The target is a type II toxin-antitoxin system PemK/MazF family toxin from Luteibacter.

Target sequence: MGLRSRIRPGMVLVCEFPPQDQIRTGEMTKVRPVVVVNRRMSSRPGLVNVIPISMTPPRVLAPWHVAVPATAMPAGWREKPGTRWAKCDMVATVSIERLRASTRHSRVPVSFVTPETLCAIRTALGYLFEIV

Starting minibinder: MKPSARVLQILNVEVTAKIVLENGPPDKKILRQLLKQVKSVFKDFKKENKKSKDYKKITKSFKKIKKSLKKKLKKKQ

Here is the predicted structure of the unmutated complex.
Amino acid sequence: MGLRSRIRPGMVLVCEFPPQDQIRTGEMTKVRPVVVVNRRMSSRPGLVNVIPISMTPPRVLAPWHVAVPATAMPAGWREKPGTRWAKCDMVATVSIERLRASTRHSRVPVSFVTPETLCAIRTALGYLFEIV
Amino acid sequence: MKPSARVLQILNVEVTAKIVLENGPPDKKILRQLLKQVKSVFKDFKKENKKSKDYKKITKSFKKIKKSLKKKLKKKQ
Repeated sequence: MGLRSRIRPGMVLVCEFPPQDQIRTGEMTKVRPVVVVNRRMSSRPGLVNVIPISMTPPRVLAPWHVAVPATAMPAGWREKPGTRWAKCDMVATVSIERLRASTRHSRVPVSFVTPETLCAIRTALGYLFEIV
Repeated sequence: MKPSARVLQILNVEVTAKIVLENGPPDKKILRQLLKQVKSVFKDFKKENKKSKDYKKITKSFKKIKKSLKKKLKKKQ
């Protein structure tokens, strides 16, 4: 069983978004860490919803921006100090094939946000979609 | 019993504020915006809260966060 059969909410993975020349203005691009926000969807089992994480602070801070500690990042993405930002207004549905852990070694656990942070991200999505 | 939508909103702001304070934001612009967000959410919470127990706990937490953000804003970078 590989990573794809074990994708769960709160996992922090590396996502290969399309390169800059293949997106429209404002769309997510490049390789970035993401938080998985839902379980496998039986209606679309090859797709998952993710929230991109960036070290760049939002230009205008809104309720759908959630701080994430550097320690929640995948290996190789933690070295720079400072707050990471889960930008829930950029929630995206992606193919699971775009996602990987930073390492495939079985002894290095996949990174997760805390339950508190996942709750905050889900609340931020609720605010974004006006259900809170 | 599930928390109200306003309580969940407050927990969201609280998580972000704690992480920003602990990880050190370099930018006073973000600190000012976060302080504004904290004040706004707390104002709305006060108007809508019907549980005195949740109100006291949340009020104490927001006062502490607000004080910490103001203190950070007074320091020179």

All structures and binding effects here are computed predictions, not experimental measurements.

Problem. The binder's Thr16, in helix 1, hydrogen-bonds to the backbone of target Ala67 and rests against Ala67 and Trp85. What does T16M do?

Solution. It is predicted to be neutral, so the starting sequence remains the working design. Met16 loses the hydrogen bond and touches target Leu61 and Ala67. Binder Gln9, Asn12 and Asn23 gain hydrogen bonds to target Tyr127, Thr123 and Gly82, respectively, which may offset the loss.

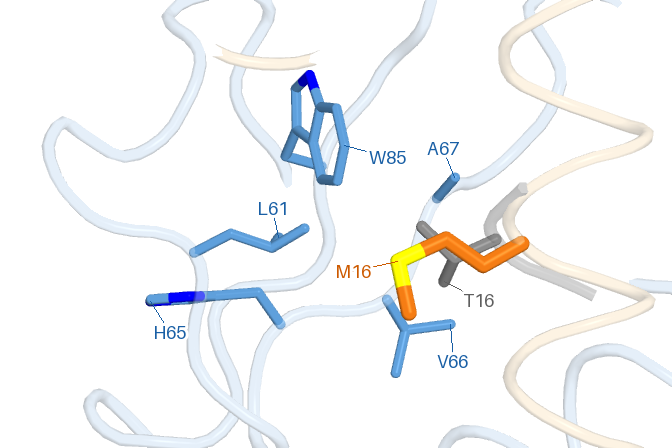
T16M near target Leu61, Ala67 and Trp85, with the old side chain gray, the new one orange and target residues blue. Only one of the repeated predictions is pictured each time, with dashes for its possible hydrogen bonds; only those that persist from model to model count as bonds in the text.

Problem. T16F puts an aromatic ring where binder Thr16 meets target Ala67 and Trp85. How does it fare?

Solution. The mutant is predicted to bind more weakly and is dropped. It cannot be placed reliably on the target. Phenylalanine lacks the hydroxyl and may be harder to accommodate than flexible methionine.

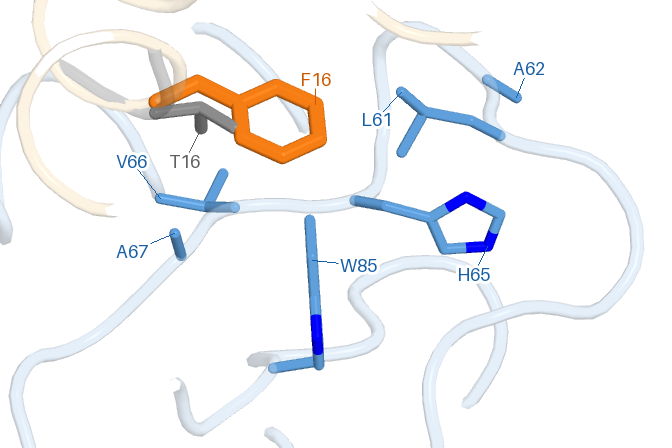
T16F laid onto the earlier design's pose, near target Leu61, Ala67 and Trp85.

Problem. T16V replaces the hydroxyl that bonds to target Ala67 with a methyl group. What follows?

Solution. A predicted loss follows, and Thr16 stays. The binding geometry is uncertain, but valine nearly matches threonine in shape, suggesting that the missing hydrogen bond is costly when nothing compensates.

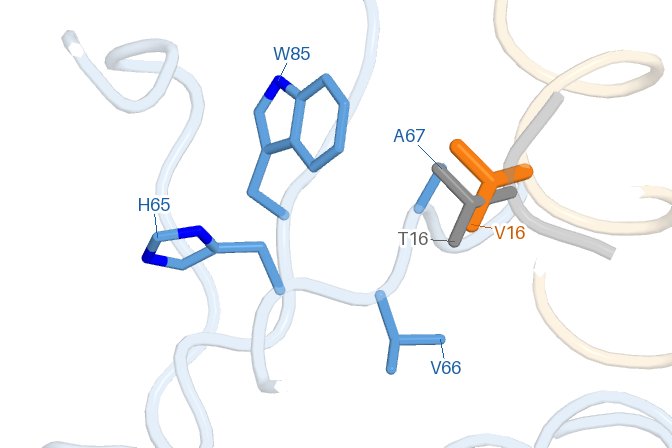
T16V beside target His65, Val66, Ala67 and Trp85.

Problem. Binder Gln33, in helix 2, hydrogen-bonds to the backbone of target loop residues Arg59 and Leu61 and leans on Leu61. What is the effect of Q33H?

Solution. It is predicted to be deleterious and is set aside. No dependable arrangement of the complex emerges. A rigid ring may be unable to reproduce the bonds made by glutamine's flexible amide.

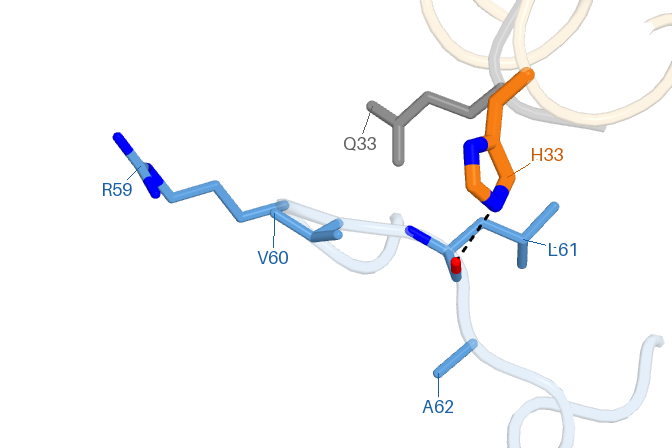
Q33H beside target Arg59, Val60 and Leu61.

Problem. Binder Ile19, in helix 1, lies against target Ala67, Val68 and Pro69. How does I19Y compare?

Solution. It comes out behind in the prediction, so Ile19 stays. Its contacts cannot be trusted, but tyrosine may be too bulky for this small nonpolar patch.

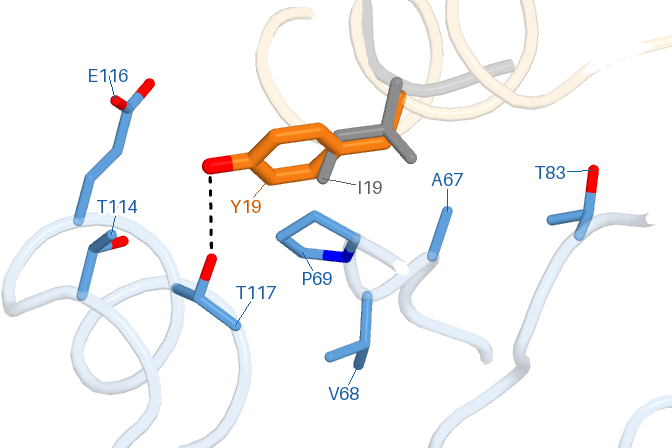
I19Y near target Ala67, Val68 and Pro69.

Problem. Q33N shortens the binder side chain that reaches the backbone of target Arg59 and Leu61. What happens?

Solution. The mutation is predicted to be neutral and is not adopted. That verdict is doubtful, because the mutant has no reliable placement to show whether the shorter amide still reaches the loop.

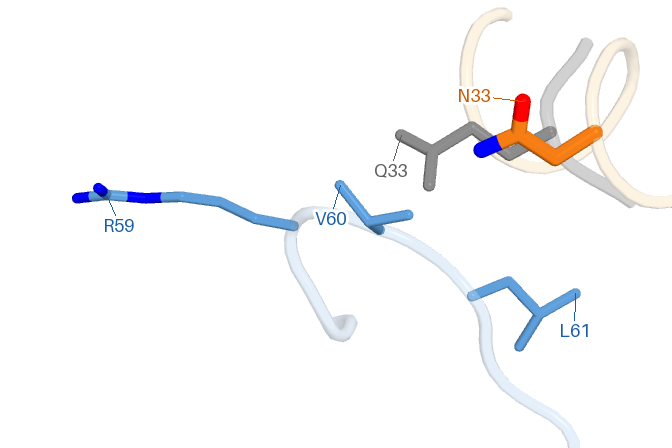
Q33N beside target Arg59, Val60 and Leu61.

Problem. Binder Leu34, in helix 2, touches target Leu61. What does L34E do?

Solution. It is predicted to be harmful and is discarded. How it sits on the target is unresolved, though a charged carboxylate is probably a poor partner for a nonpolar leucine.

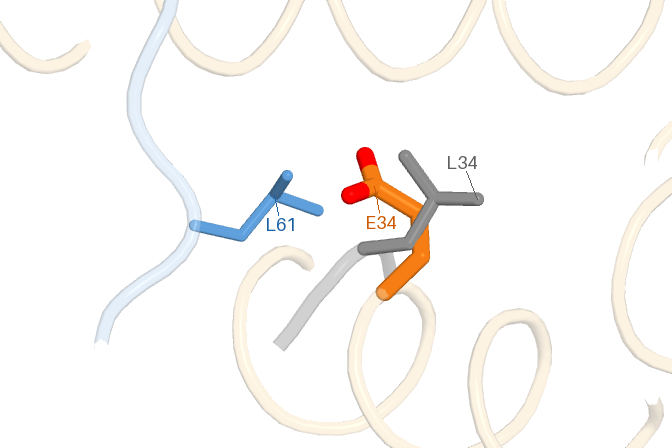
L34E beside target Leu61.

Problem. T16N offers an amide where binder Thr16 bonds to target Ala67 and touches Trp85. How does it fare?

Solution. This mutant is predicted to bind more tightly and becomes the working design. Asn16 hydrogen-bonds to the backbone of both target His65 and Ala67. An amide has separate donor and acceptor groups, which likely suits this exposed strand edge. The gain comes although binder Ala5 and Val15 loosen their contacts with target Val132 and Ala120, and binder Lys29 approaches the like-charged target Arg59.

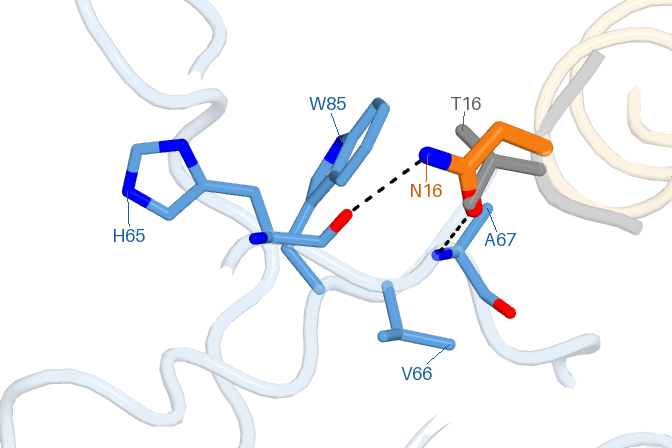
T16N beside target His65, Val66, Ala67 and Trp85.

Problem. Binder Val15, in helix 1, now rests on target Glu116. What is the effect of V15H?

Solution. The predicted gain is large, and the mutation is carried forward. His15 hydrogen-bonds to the backbone of target Ala67 and lies against Thr117 and Ala120, probably helping by bridging a target strand and helix. Binder Gly24 and Gln37 also gain bonds to the backbone of target Gly82 and Leu61, and binder Lys29 no longer crowds target Arg59.

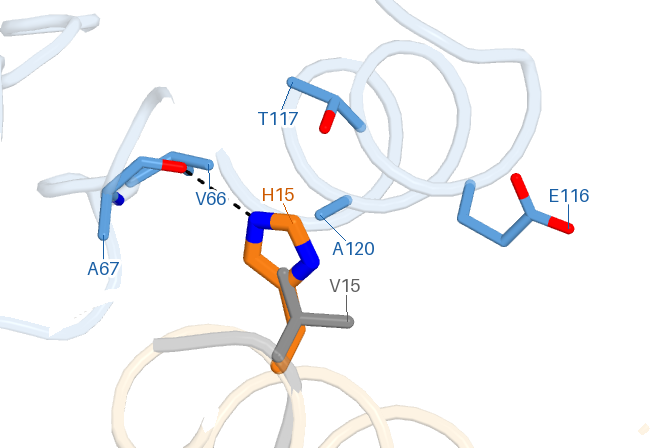
V15H among target Ala67, Glu116, Thr117 and Ala120.

Problem. Binder Ala5, early in helix 1, only grazes target Tyr127 and Val132. What does A5R change?

Solution. The prediction is about level, so Ala5 stays. Arg5 touches target Val132 and bonds to its backbone, while its own backbone bonds to target Tyr127. Such peripheral bonds may gain little over bonds to water.

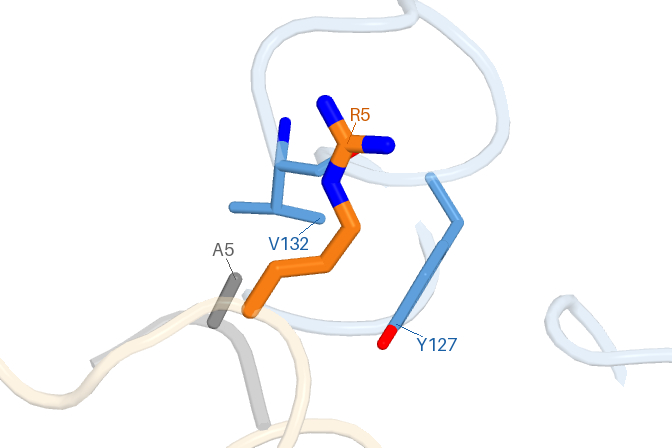
A5R beside target Tyr127 and Val132.

Problem. Binder Ile30, in helix 2, sits against target Pro57 and Trp85. How does I30M compare?

Solution. It is predicted to be harmless but is not kept. Met30 touches target Pro58, Leu61 and Trp85, apparently trading one adequate nonpolar fit for another.

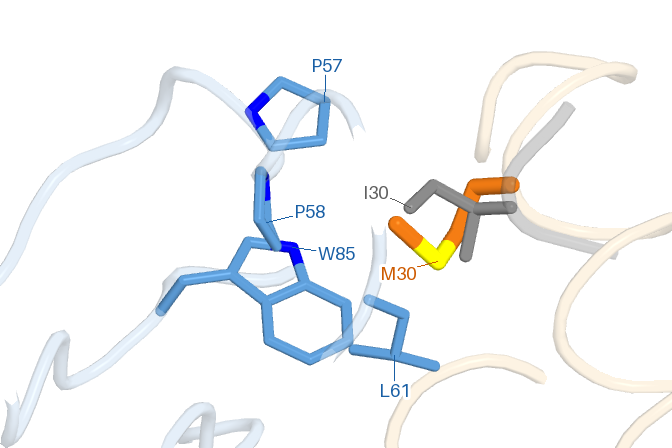
I30M among target Pro57, Pro58, Leu61 and Trp85.

Problem. Binder Val41, in helix 2, makes no lasting contact with the target. What does V41S do?

Solution. It is predicted to be beneficial and joins the working design. Ser41 makes no consistent target contact either, so the contacts do not explain the gain.

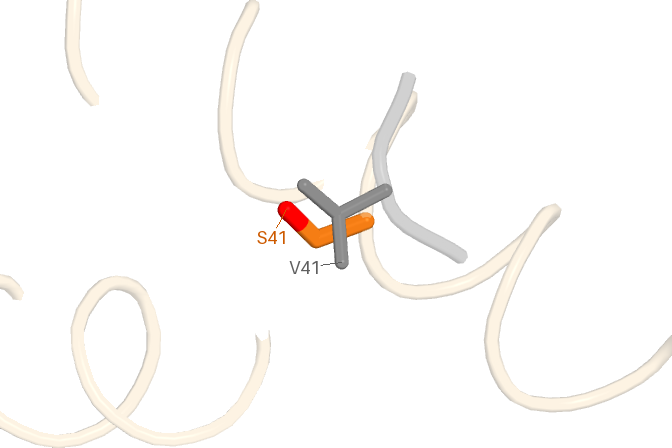
V41S, with no target residue close enough to be drawn.

Problem. I19V trims the binder side chain lying on target Ala67, Val68 and Pro69. What follows?

Solution. Predicted binding hardly changes, and Ile19 stays. Val19 touches the same residues. Together with the tyrosine result, this suggests that the patch suits compact aliphatic side chains.

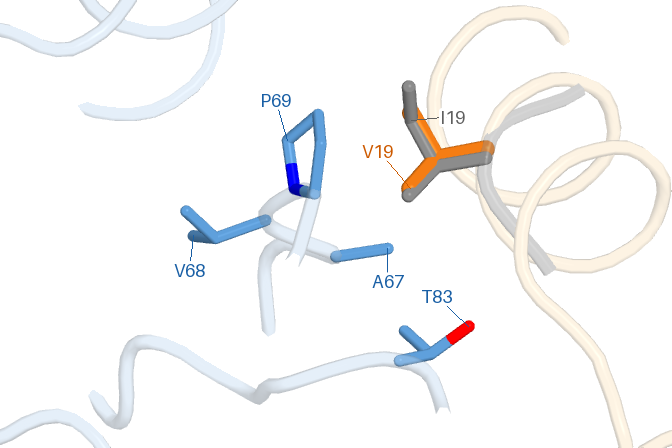
I19V near target Ala67, Val68 and Pro69.

Problem. With Ser41 in the binder, its Ile30 still touches target Pro57 and Trp85. What does I30M do in this setting?

Solution. It is again predicted to be neutral and is left out. Met30 meets target Pro58 and Trp85. Both side chains reach the tryptophan, which may explain the tolerance.

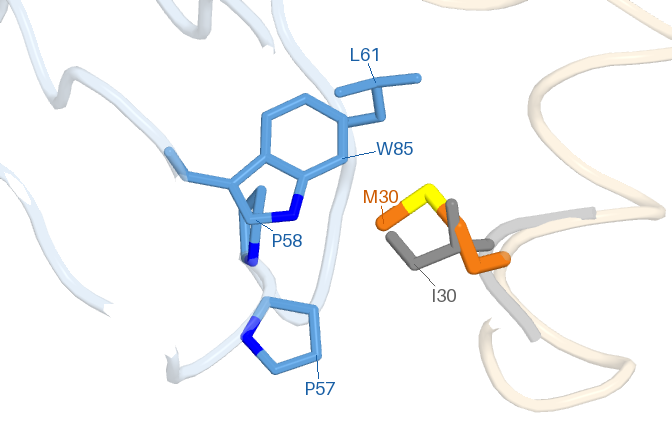
I30M near target Pro57, Pro58, Leu61 and Trp85.

Problem. Binder Leu8, in helix 1, presses against target Thr123. How does L8T fare?

Solution. The mutant comes out behind in the prediction and is dropped. Thr8 only brushes target Thr123, probably because it is too short to cover the surface that leucine does.

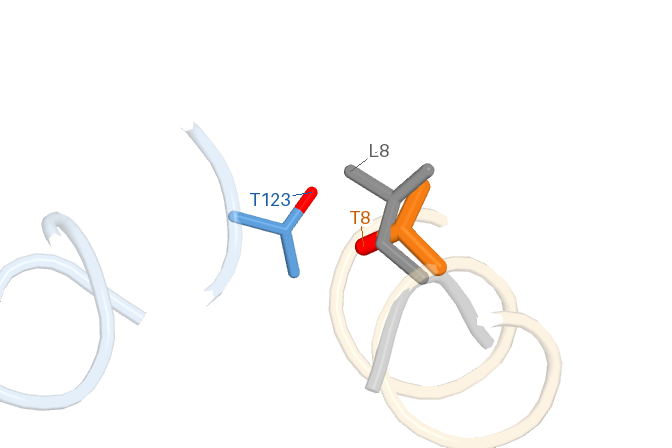
L8T beside target Thr123.

Problem. Binder Ile65, in helix 3, has no persistent target contact. What is the effect of I65T?

Solution. It is predicted to be neutral and is not retained. The threonine also stays out of the interface, so there may be little for it to change.

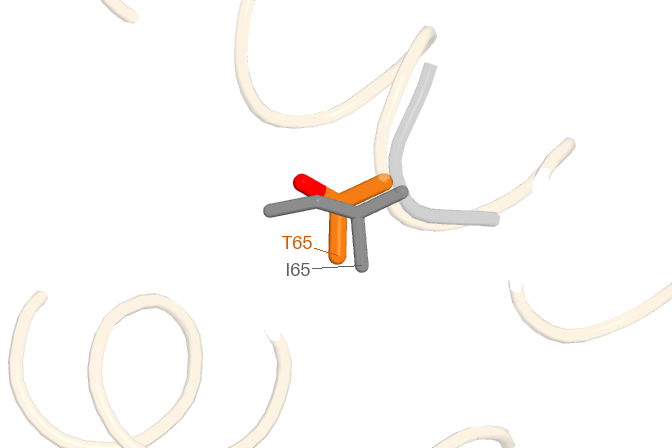
I65T, with no target residue near enough to be shown.

Problem. Binder Asn16 bonds to the backbone of target His65 and Ala67 and touches Val66 and Ala67. What does N16L do?

Solution. The mutant is predicted to bind far more weakly, so Asn16 stays. Leu16 touches target Leu61, Ala67 and Trp85, but its side chain cannot hydrogen-bond to the strand, the likely cause of the loss. Binder Leu8, Val20 and Ile30 also lose contact with target Thr123, Thr83 and Pro57, respectively. A new bond from binder Gly24 to target Thr83 apparently does not compensate.

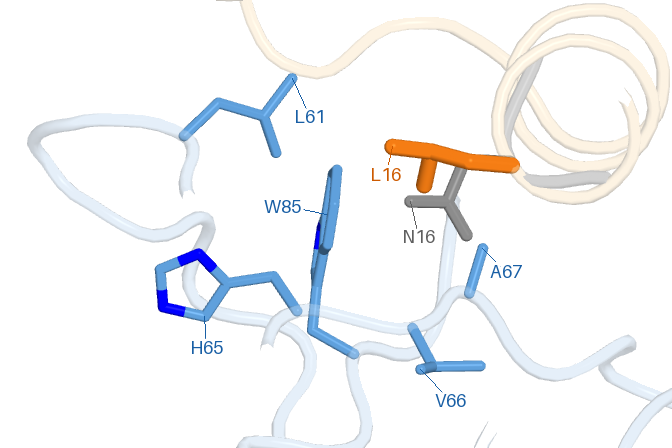
N16L near target Leu61, His65, Ala67 and Trp85.

The best design overall is V15H/T16N/V41S, which is predicted to bind far more tightly than the start and has a confidently modelled interface.

Final sequence: MKPSARVLQILNVEHNAKIVLENGPPDKKILRQLLKQVKSSFKDFKKENKKSKDYKKITKSFKKIKKSLKKKLKKKQ

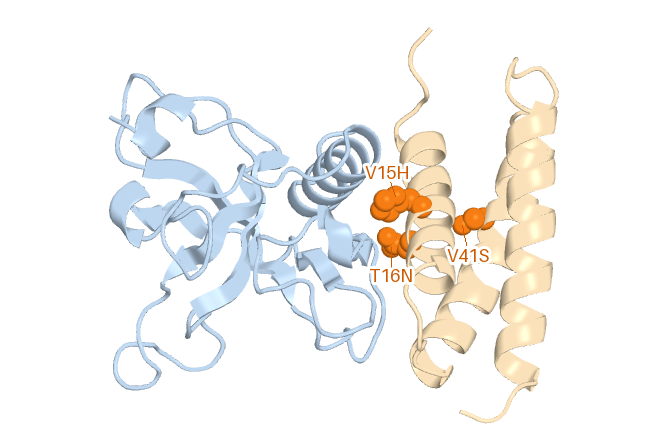
The final complex, with the target pale blue, the binder pale orange and the side chains of V15H/T16N/V41S as orange spheres.

The predictions favor a binder that hydrogen-bonds to this target's exposed backbone. In helix 1, they favor asparagine at 16 for the strand at target His65 and Ala67, and histidine at 15 to link that strand with the helix bearing target Thr117 and Ala120. Binder Gln33 and Gln37 hold the target loop around Leu61, and binder Asn12 and Gly24 bond to target Ala120 and Gly82, though of these only position 33 is tested.

Around those bonds, the predictions favor aliphatic side chains on the binder: leucine at 8 and 34, isoleucine or valine at 19, and isoleucine or methionine at 30. Serine at 41 is favored for reasons the contacts do not reveal. The choices to avoid, by the same predictions, are valine, leucine or phenylalanine at 16 (where methionine only matches threonine), tyrosine at 19, histidine at 33, glutamate at 34 and threonine at 8.